Antibody Fv replacements against a toxin-antitoxin system protein

The target is the cytotoxic translational repressor of a toxin-antitoxin stability system, from Alphaproteobacteria.

Target sequence: MQPKKAKAIMDAINKFAAAPNAKHNNVAALNNVSGGFRLRIGDWRASFTLDADAGDVDVFEISPRGGAYR

Starting antibody Fv, heavy chain (H:) and light chain (L:), with each chain numbered sequentially as shown: VH: EVQLQQSGAELVKPGASVKLSCKASGYDSLLYQMHWVKQRPGRGLEWIGRIFLYRRTVKYNEKFKSKATLTVDKPSSTAYMQLSSLTSEDSAVYYCARTDLLTPPGLDYWGQGTTLTVSS VL: QAVVTQESALTTSPGETVTLTCRSSTGAVGDDNTANWVQEKPDHLFTGLIGGNGKRQPGVPARFSGSLIGNKAALTITGAQTEDEAIYFCALRHGEVYVFGGGTKLTVL

Here is the predicted structure of the unmutated complex.
């Protein structure tokens, strides 16, 4: 992954984390992970958890949309 | 080349605590997870947990949540695992392993293992 | 928590194709329950082979491939070699948690 795309993904996650109660059309909650979310940006998706009280973001997956690297 | 260098073997008494280390080199990003894995003879591998180095956030296997504490020193790219209230059941080889979030996922690089012996 | 099941042992011969499998007690292996394959050689030498169900890790020979077969993950060695004699672990990621299978001892005779 290019550094520019990695930065864009992290910036988008941080923007969500700063205002999680606002409308974010590119973010959906995960059913199988407590406090978990999935963010879409371009051809990529990122899965993370947010501890809203601590403001901590834990990214645990970055992958192409559709779920597989090729 | 990415290398994971683990601390040396430990011999400790029951009830004590120990802090194991895993130093990552050859990679200059913090966008990775460091995993910790326990191996006992004849019992396969058990995943203990992992730490996301960028934010130092941790996820644990529930079985190990009261046993293990994962931390990291970001400047040195060194991950630590503290094991508390040691018993003979904690005698094992412990590995660190990496998942890089910027490349295809997987447990790509592994440390050489640290042998922990808990003996009265 | 999920139980991850692998064959306990398999035997093959040099040049043969062998397939190891990995299944979860709680659901199909796939996008939300992804397989990672790891090789253990003697003296605790661990090497990551496959991640994300099918992505070869750096330096892994092309004879190793990962796939999905039905509800299971599969590791296929096409043209097995004597140095492939090892224990192969599957690790499944369920959400944010990893569970290892019991490992498959592969013998190459």
């Amino acid at each position: 992954m290019q550094p520019k795309k990695a930065k864009a993904i992290m910036d988008a996650i941080n923007k969500f984390a700063a205002a999680p109660n606002a409308k974010h059309n590119n973010v959906a909650a995960l059913n199988n992970v407590s406090g978990g979310f999935r963010l879409r940006i371009g051809d990529w998706r990122a899965s993370f958890t947010l501890d809203a009280d601590a403001g901590d973001v834990d990214v645990f997956e970055i992958s192409p949309r559709g779920g597989a690297y090729r | 080349e990415v290398q994971l260098q683990q601390s040396g073997a430990e011999l400790v008494k029951p009830g004590a605590s120990v802090k194991l280390s895993c130093k990552a080199s050859g990679y200059d990003s913090l966008l990775y997870q460091m995993h910790w894995v326990k191996q006992r003879p004849g019992r396969g591998l058990e995943w203990i947990g992992r730490i996301f180095l960028y934010r130092r956030t941790v996820k644990y296997n529930e079985k190990f949540k009261s046993k293990a504490t994962l931390t990291v020193d970001k400047p040195s790219s060194t991950a630590y695992m503290q094991l508390s209230s040691l018993t003979s059941e904690d005698s094992a080889v412990y590995y660190c392993a990496r998942t890089d979030l910027l490349t295809p996922p997987g447990l790509d690089y592994w440390g050489q293992g640290t042998t922990l012996t808990v003996s009265s | 928590q999920a139980v991850v099941t692998q064959e306990s042992a398999l035997t093959t011969s040099p040049g043969e194709t062998v397939t190891l499998t990995c299944r979860s007690s709680t659901g199909a292996v796939g996008d939300d329950n992804t397989a990672n394959w790891v090789q253990e050689k003697p003296d605790h030498l661990f090497t990551g082979l496959i991640g994300g169900n099918g992505k070869r890790q750096p330096g892994v020979p092309a004879r190793f491939s990962g796939s999905l077969i039905g509800n299971k993950a599969a590791l296929t060695i096409t043209g097995a070699q004597t140095e492939d004699e090892a224990i192969y672990f599957c690790a499944l990621r369920h959400g944010e948690v990893y569970v290892f299978g019991g490992g498959t001892k592969l013998t190459v005779l």

Both the structures and the effects on binding described here were computed from models, and none of it has been tested at the bench.

Step 1. Two replacements were made together in the starting design, the first incumbent: H:V58I in CDR-H2 and L:D32G in CDR-L1. H:V58 made only slight contact with the target's D58, and L:D32 only slight contact with the target's N32. The pair is predicted to be strongly deleterious, so the starting design remained the incumbent. The model gave no reliable placement for either new residue. Isoleucine is slightly bulkier than valine, while glycine removes a charged side chain, but the contacts don't show which change did the harm.

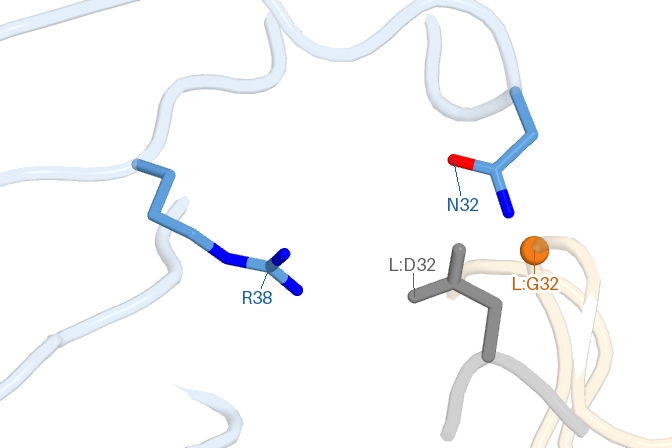
Close-up of L:D32G with target residues N32 and R38; the old side chain is gray, the new one orange and the target's residues blue. These views use one predicted model apiece and draw its polar contacts as dashes; only those that persist from model to model count as bonds in the text.

Step 2. The next replacement was L:T34Y, also in CDR-L1. T34 had no steady contact with the target. Predicted affinity decreases sharply, and the replacement was dropped. No trustworthy position came out for the tyrosine, so its contacts can't be described. Tyrosine is much larger than threonine, and one plausible reading is that this spot lacks room for it.

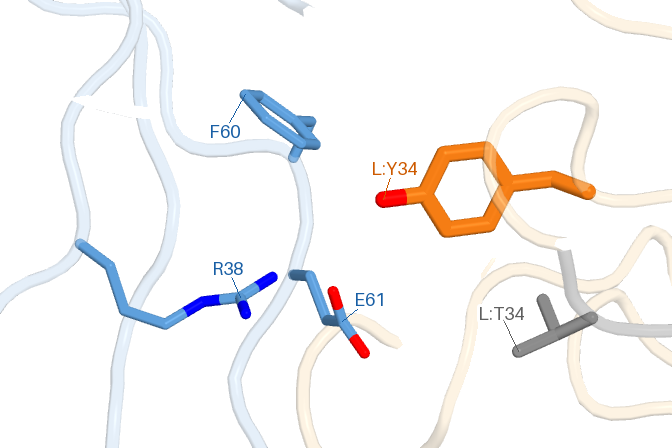
Close-up of L:T34Y with target residues R38, F60 and E61.

Step 3. L:G95V changed a glycine in CDR-L3 that lay lightly against the target's V33 and F60. The variant scores far below the incumbent, which was kept. The model could not settle where the valine goes. Glycine has no side chain, so the likeliest problem is added bulk at a close approach to the target.

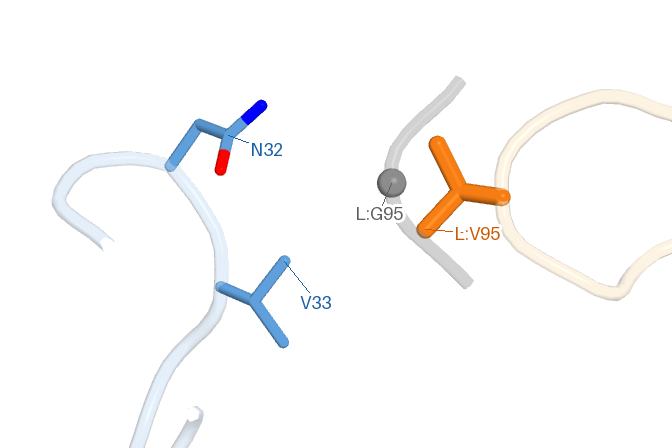
Close-up of L:G95V with target residues N32 and V33.

Step 4. H:L31F replaced a leucine in CDR-H1 that packed on the target's M10. This one is predicted to be beneficial, and the design carrying F31 became the new incumbent. The phenylalanine packs on A6, M10, V59 and I62 of the target, and the backbone of H:L102 gains a hydrogen bond to K5. The larger aromatic side chain probably helps by covering more of this nonpolar patch than leucine did.

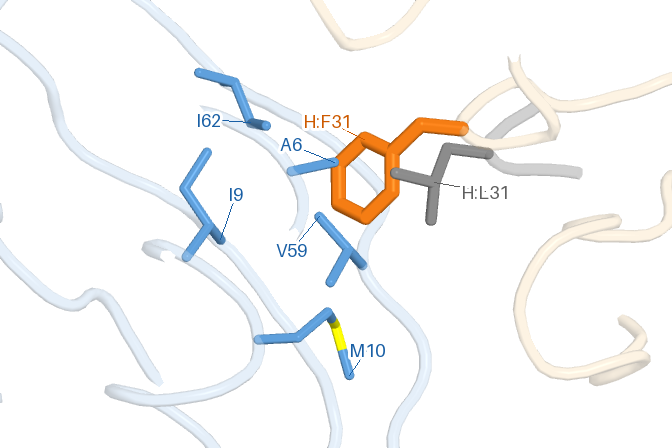
Close-up of H:L31F with target residues A6, I9, M10, V59 and I62.

Step 5. L:G95S returned to the CDR-L3 glycine, which in the new incumbent had slight contact with the target's N32, V33 and F60. The serine is predicted to be strongly deleterious, and the design with G95 stood. Again the new residue had no dependable placement. Serine is small and polar where valine is nonpolar, yet both fell far short, which suggests that this position tolerates side chains poorly whatever their polarity.

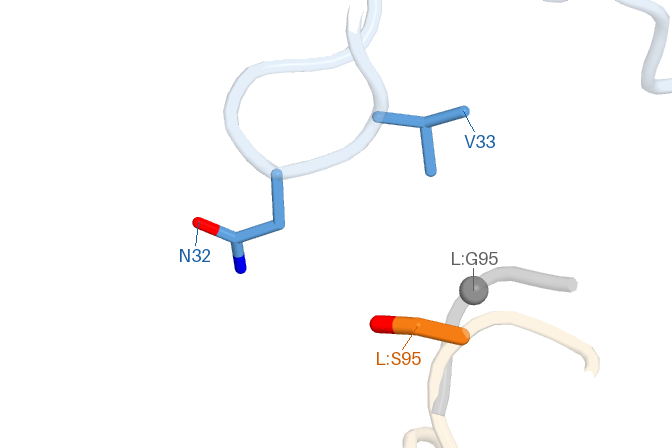
Close-up of L:G95S with target residues N32 and V33.

Step 6. H:R50K/F52N changed two CDR-H2 residues at once. R50 formed a salt bridge with the target's D58, and F52 packed on D58 and V59. Together they score far below the incumbent and were not kept. Neither new side chain could be placed with confidence. Lysine keeps the positive charge, whereas asparagine gives up the aromatic ring that covered V59, so the loss of F52 may matter here; the pair can't apportion the blame.

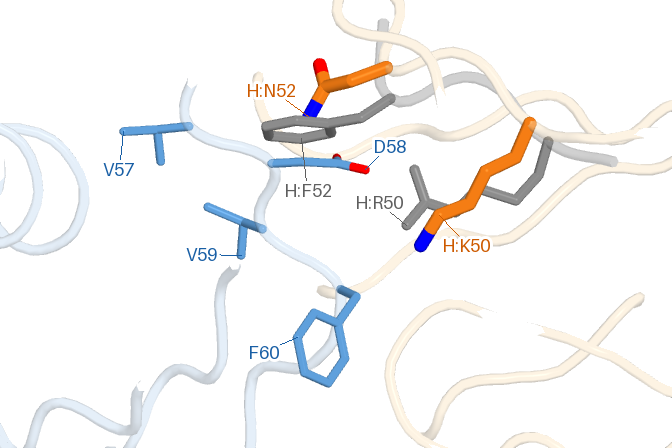
Close-up of H:R50K/F52N with target residues V57, D58, V59 and F60.

Step 7. L:R93E reversed the charge of a CDR-L3 residue that formed a salt bridge with the target's E61. Predicted affinity decreases by a wide margin, so R93 was retained. The model offers no firm contacts for the glutamate. The probable cause is electrostatic: two negative side chains would repel each other where opposite charges had attracted.

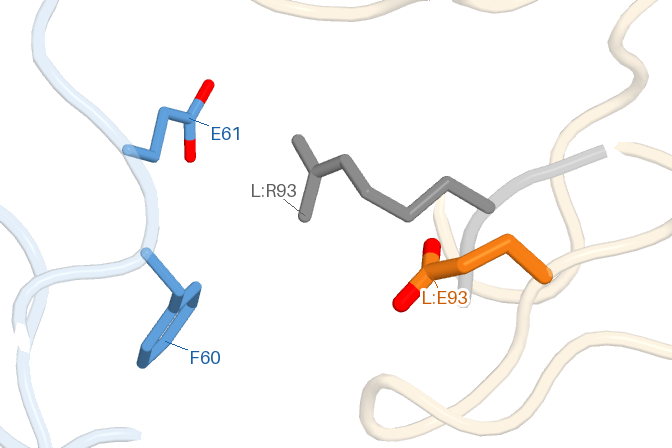
Close-up of L:R93E with target residues F60 and E61.

Step 8. H:R50N tested the CDR-H2 arginine on its own, again starting from its salt bridge with the target's D58. The result is strongly deleterious by prediction, and the incumbent was unchanged. Where the asparagine would sit is unclear. Being neutral and shorter, it cannot replace the salt bridge, which is the likely reason for the drop.

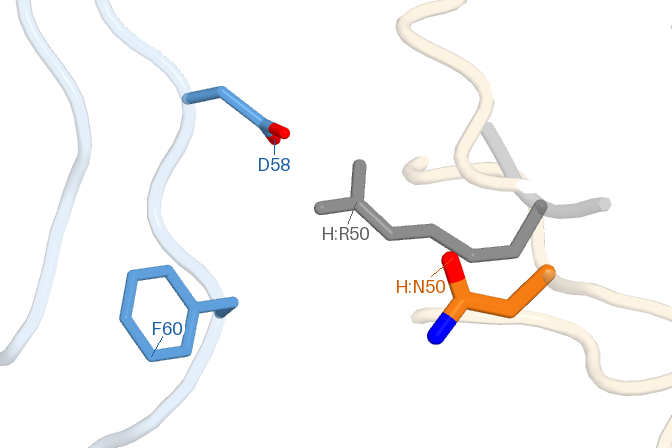
Close-up of H:R50N with target residues D58 and F60.

Step 9. H:T57S was a small change in CDR-H2. T57 packed on the target's D56 and D58 and hydrogen-bonded to D58. The serine variant nonetheless scores far below the incumbent, and T57 was kept. No reliable pose was available for the new residue. Serine keeps the hydroxyl and loses only a methyl group, so the contacts don't explain a loss of this size.

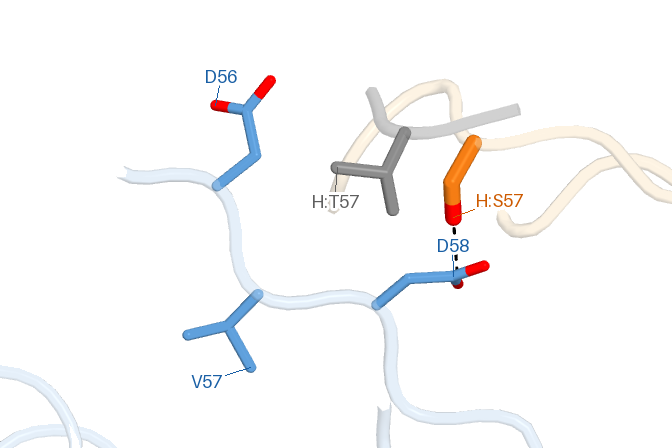
Close-up of H:T57S with target residues D56, V57 and D58.

Step 10. H:F31M/Y54F paired a CDR-H1 change with one in CDR-H2. F31 packed on the target's A6, M10, V59 and I62, and Y54 packed on M10. The combination is predicted to be deleterious, a plain loss, and was set aside. M31 keeps only M10, and F54 still packs there. Elsewhere, H:R55 gains a hydrogen bond to the backbone of G55, L:D31 a salt bridge with R70, and H:L102 trades its backbone bond to K5 for one with the backbone of M1. The narrower reach of M31 over the nonpolar patch may outweigh these gains, though the two replacements were not separated.

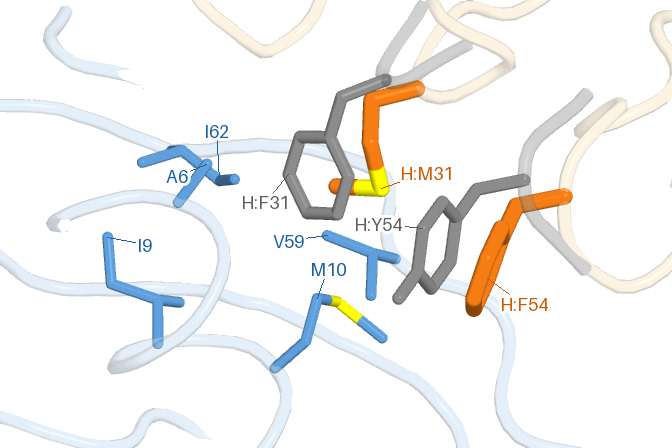
Close-up of H:F31M/Y54F with target residues A6, I9, M10, V59 and I62.

Step 11. H:P104G in CDR-H3 was combined with L:G54Y in CDR-L2. P104 had only slight contact with the target's Y69, and G54 had no steady contact. Predicted affinity increases, and both replacements were carried forward in a new incumbent. G104 remains a marginal neighbor of I62 and Y69. Y54 packs on Y69 and R70 and hydrogen-bonds to R70. An aromatic, polar side chain suits those neighbors, so the tyrosine may account for the gain, but no variant isolates it from P104G.

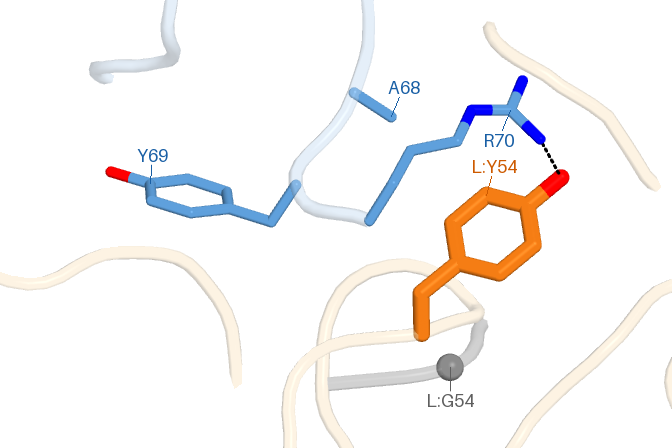
Close-up of L:G54Y with target residues A68, Y69 and R70.

Step 12. L:E96R reversed a charge in CDR-L3. E96 packed on the target's V33 and F60, with its negative charge close to that of D58. The arginine scores above the incumbent and took its place. R96 packs on T49 and F60 and forms a salt bridge with D58. Turning a repulsion into an attraction is the likely source of the gain. H:L30 now packs on A6, H:F31 also reaches I9, and H:Q33 hydrogen-bonds to the backbone of V59. In exchange, H:L102 loses its contacts with K5, and L:Y54 no longer packs on Y69.

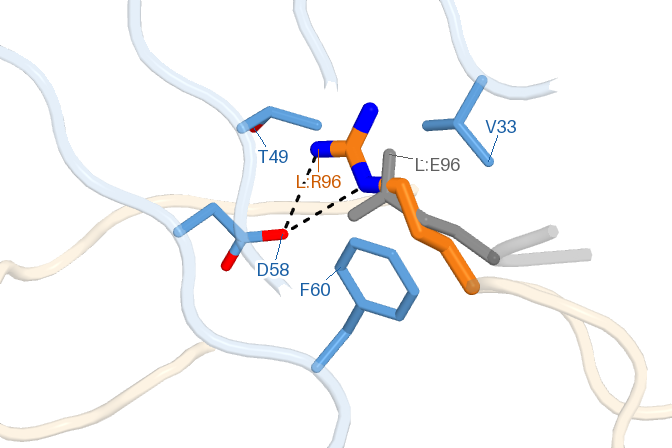
Close-up of L:E96R with target residues V33, T49, D58 and F60.

Step 13. H:L101I swapped one nonpolar CDR-H3 residue for its isomer. L101 packed on the target's V59, F60 and I62. The replacement is predicted to be deleterious, and L101 stayed. I101 holds V59 and I62 but loses F60. The contacts of H:L30 with A6, H:F31 with I9 and H:Q33 with V59 disappear too, while H:L102 regains packing on K5 and L:R96 hydrogen-bonds to T49. Since size and polarity barely change, the different branching of isoleucine probably fits this surface less well.

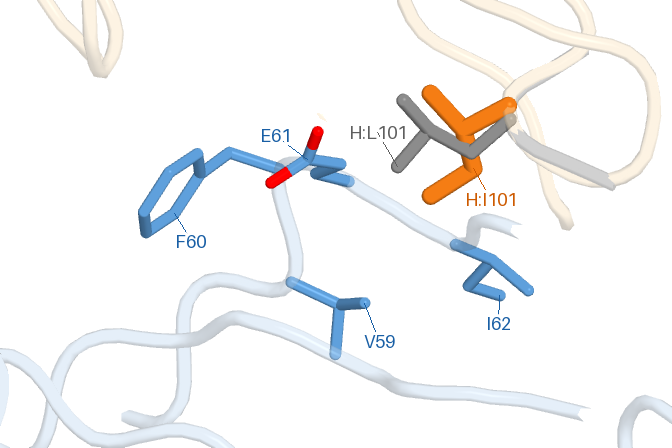
Close-up of H:L101I with target residues V59, F60, E61 and I62.

Step 14. H:L101R/L102Y altered two neighboring CDR-H3 leucines. L101 packed on the target's V59, F60 and I62, and L102 on A6 and I62. Predicted affinity decreases severely, so both leucines were kept. The modeled positions of the new side chains are too uncertain to interpret. Placing a charged arginine against nonpolar residues is a likely part of the problem, but the contribution of Y102 is unknown.

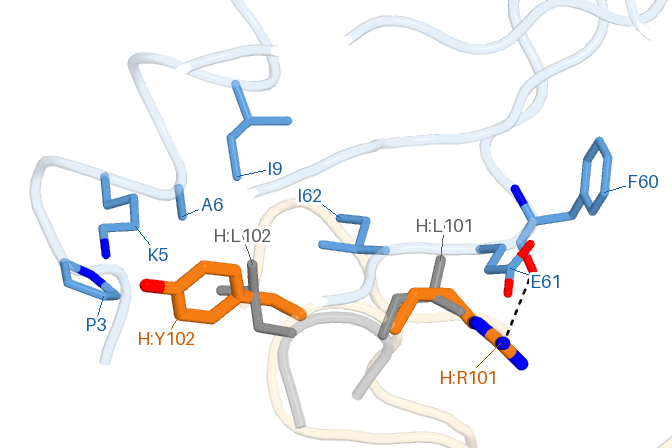
Close-up of H:L101R/L102Y with target residues P3, K5, A6, I9, F60, E61 and I62.

Step 15. L:R93F revisited the CDR-L3 arginine, which formed a salt bridge with the target's E61 and a hydrogen bond to the backbone of F60. The phenylalanine scores below the incumbent, a clear loss, and was rejected. F93 only grazes F60 and E61. L:R96 shifts its packing from T49 to V33, while H:L30 loses A6 and H:T57 loses V57. A neutral aromatic ring cannot pair with E61, which probably explains much of the deficit.

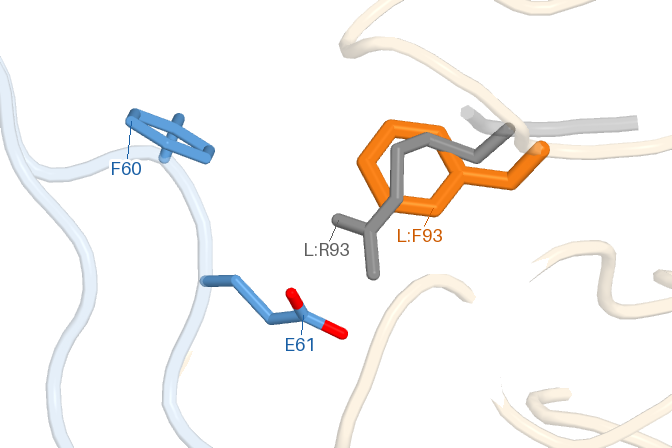
Close-up of L:R93F with target residues F60 and E61.

Step 16. L:K55Q removed a positive charge from CDR-L2, where K55 packed on the target's Y69 and R70. The replacement is predicted to be neutral, and the incumbent was left as it was. Q55 still packs on Y69 but not R70. H:L102 regains its contacts with K5 and L:Y54 packs on A68, whereas H:L30, H:F31 and H:Q33 lose A6, I9 and the V59 backbone bond, respectively. Lysine and R70 carry like charges, so giving up that contact may cost little.

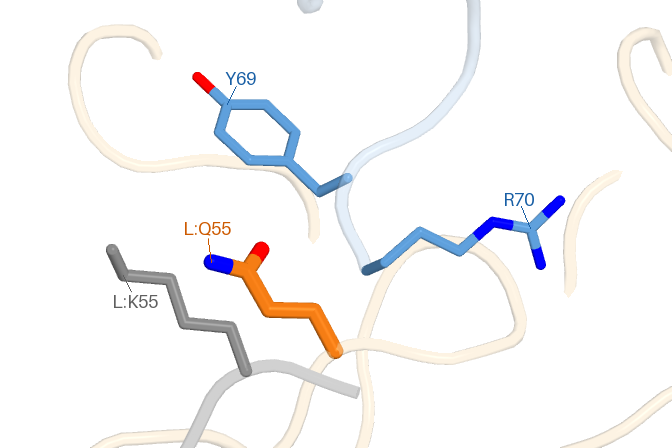
Close-up of L:K55Q with target residues Y69 and R70.

Step 17. H:Q33L/R50F put nonpolar residues at two polar positions, in CDR-H1 and CDR-H2. Q33 hydrogen-bonded to the backbone of the target's V59, and R50 formed a salt bridge with D58. Together they score far below the incumbent and went no further. L33 packs on F60, which F50 barely meets. H:R55 forms salt bridges with D56 and D58, and H:L101 gains E61, but H:L30, H:F31 and H:Y54 lose A6, I9 and M10. Losing the two original polar interactions is the likely reason, with their shares unresolved.

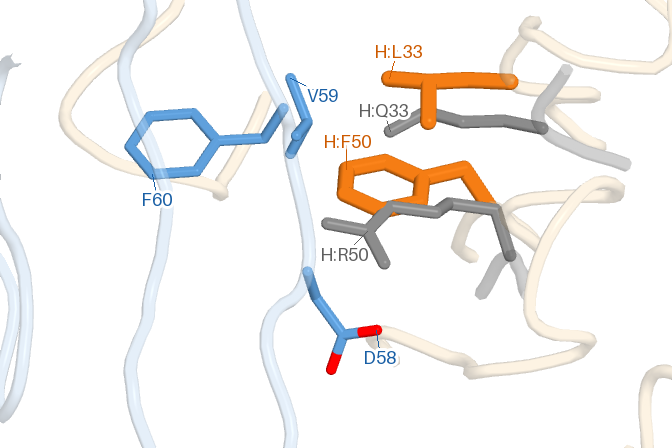
Close-up of H:Q33L/R50F with target residues D58, V59 and F60.

Step 18. L:D31L/G52R joined changes in CDR-L1 and CDR-L2. D31 lightly touched the target's E61 and G67, and G52 lightly touched Y69. The pair scores level with the incumbent and was not adopted. L31 keeps a slight contact with E61, while R52 hydrogen-bonds to the backbone of I62 and packs on S63. H:L102 gains W44 and L:R93 packs on E61, but H:T57 loses V57, and both H:P105 and L:K55 lose Y69. These gains and losses may roughly cancel.

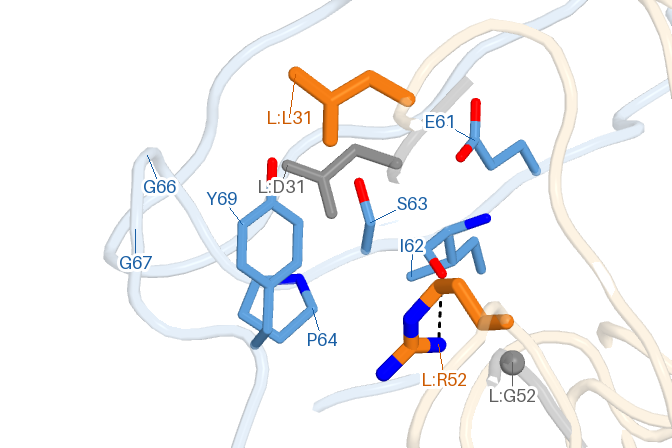
Close-up of L:D31L/G52R with target residues E61, I62, S63, P64, G66, G67 and Y69.

The best design overall was the one from step 12, carrying H:L31F, H:P104G, L:G54Y and L:E96R. It is predicted to bind far better than the starting design.

Final design, heavy and light chains: VH: EVQLQQSGAELVKPGASVKLSCKASGYDSLFYQMHWVKQRPGRGLEWIGRIFLYRRTVKYNEKFKSKATLTVDKPSSTAYMQLSSLTSEDSAVYYCARTDLLTGPGLDYWGQGTTLTVSS VL: QAVVTQESALTTSPGETVTLTCRSSTGAVGDDNTANWVQEKPDHLFTGLIGGNYKRQPGVPARFSGSLIGNKAALTITGAQTEDEAIYFCALRHGRVYVFGGGTKLTVL

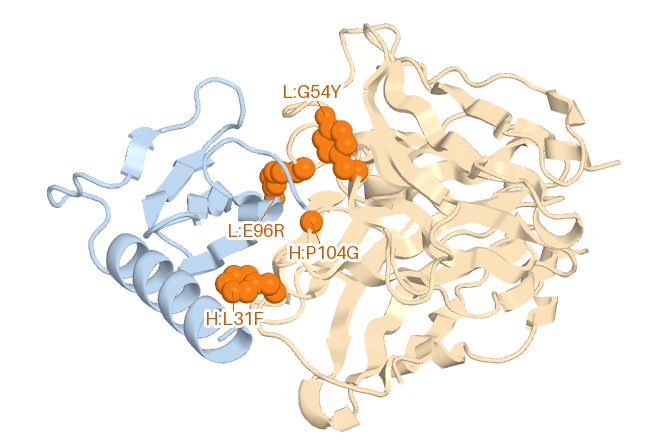
The whole final complex, with the target pale blue, the binder pale orange and the side chains that differ from the start shown as orange spheres.

What this target wants, as far as the predictions go, is a nonpolar surface on the binder flanked by well-placed positive charges. For the patch formed by the target's A6, I9, M10, V59 and I62, they favor phenylalanine at H:31 over leucine; methionine did worse, though only alongside Y54F. Leucine is favored at H:101, where isoleucine lost ground alone and arginine failed in a pair. H:F52 and H:L102 also cover nonpolar surface, but were changed only in combinations.

The acidic D58 and E61 call for arginines. H:R50 pairs with D58: asparagine alone fared far worse, and lysine and phenylalanine failed in pairs. L:R96 also pairs with D58 and was favored over glutamate. L:R93 pairs with E61, and neither glutamate nor phenylalanine matched it. Negative charge facing these acids is best avoided.

Some positions look strict for less obvious reasons. The predictions favor glycine at L:95, threonine rather than serine at H:57, and no tyrosine at L:34. H:Q33 offers a useful polar contact with the V59 backbone, but its value was never isolated.

Around Y69 and R70 the demands seem looser. L:55 accepts lysine or glutamine, and the pair of changes at L:31 and L:52 made no real difference. L:Y54 arrived with a gain shared with H:P104G, and it is not among the steady contacts of the final model, so its benefit remains uncertain.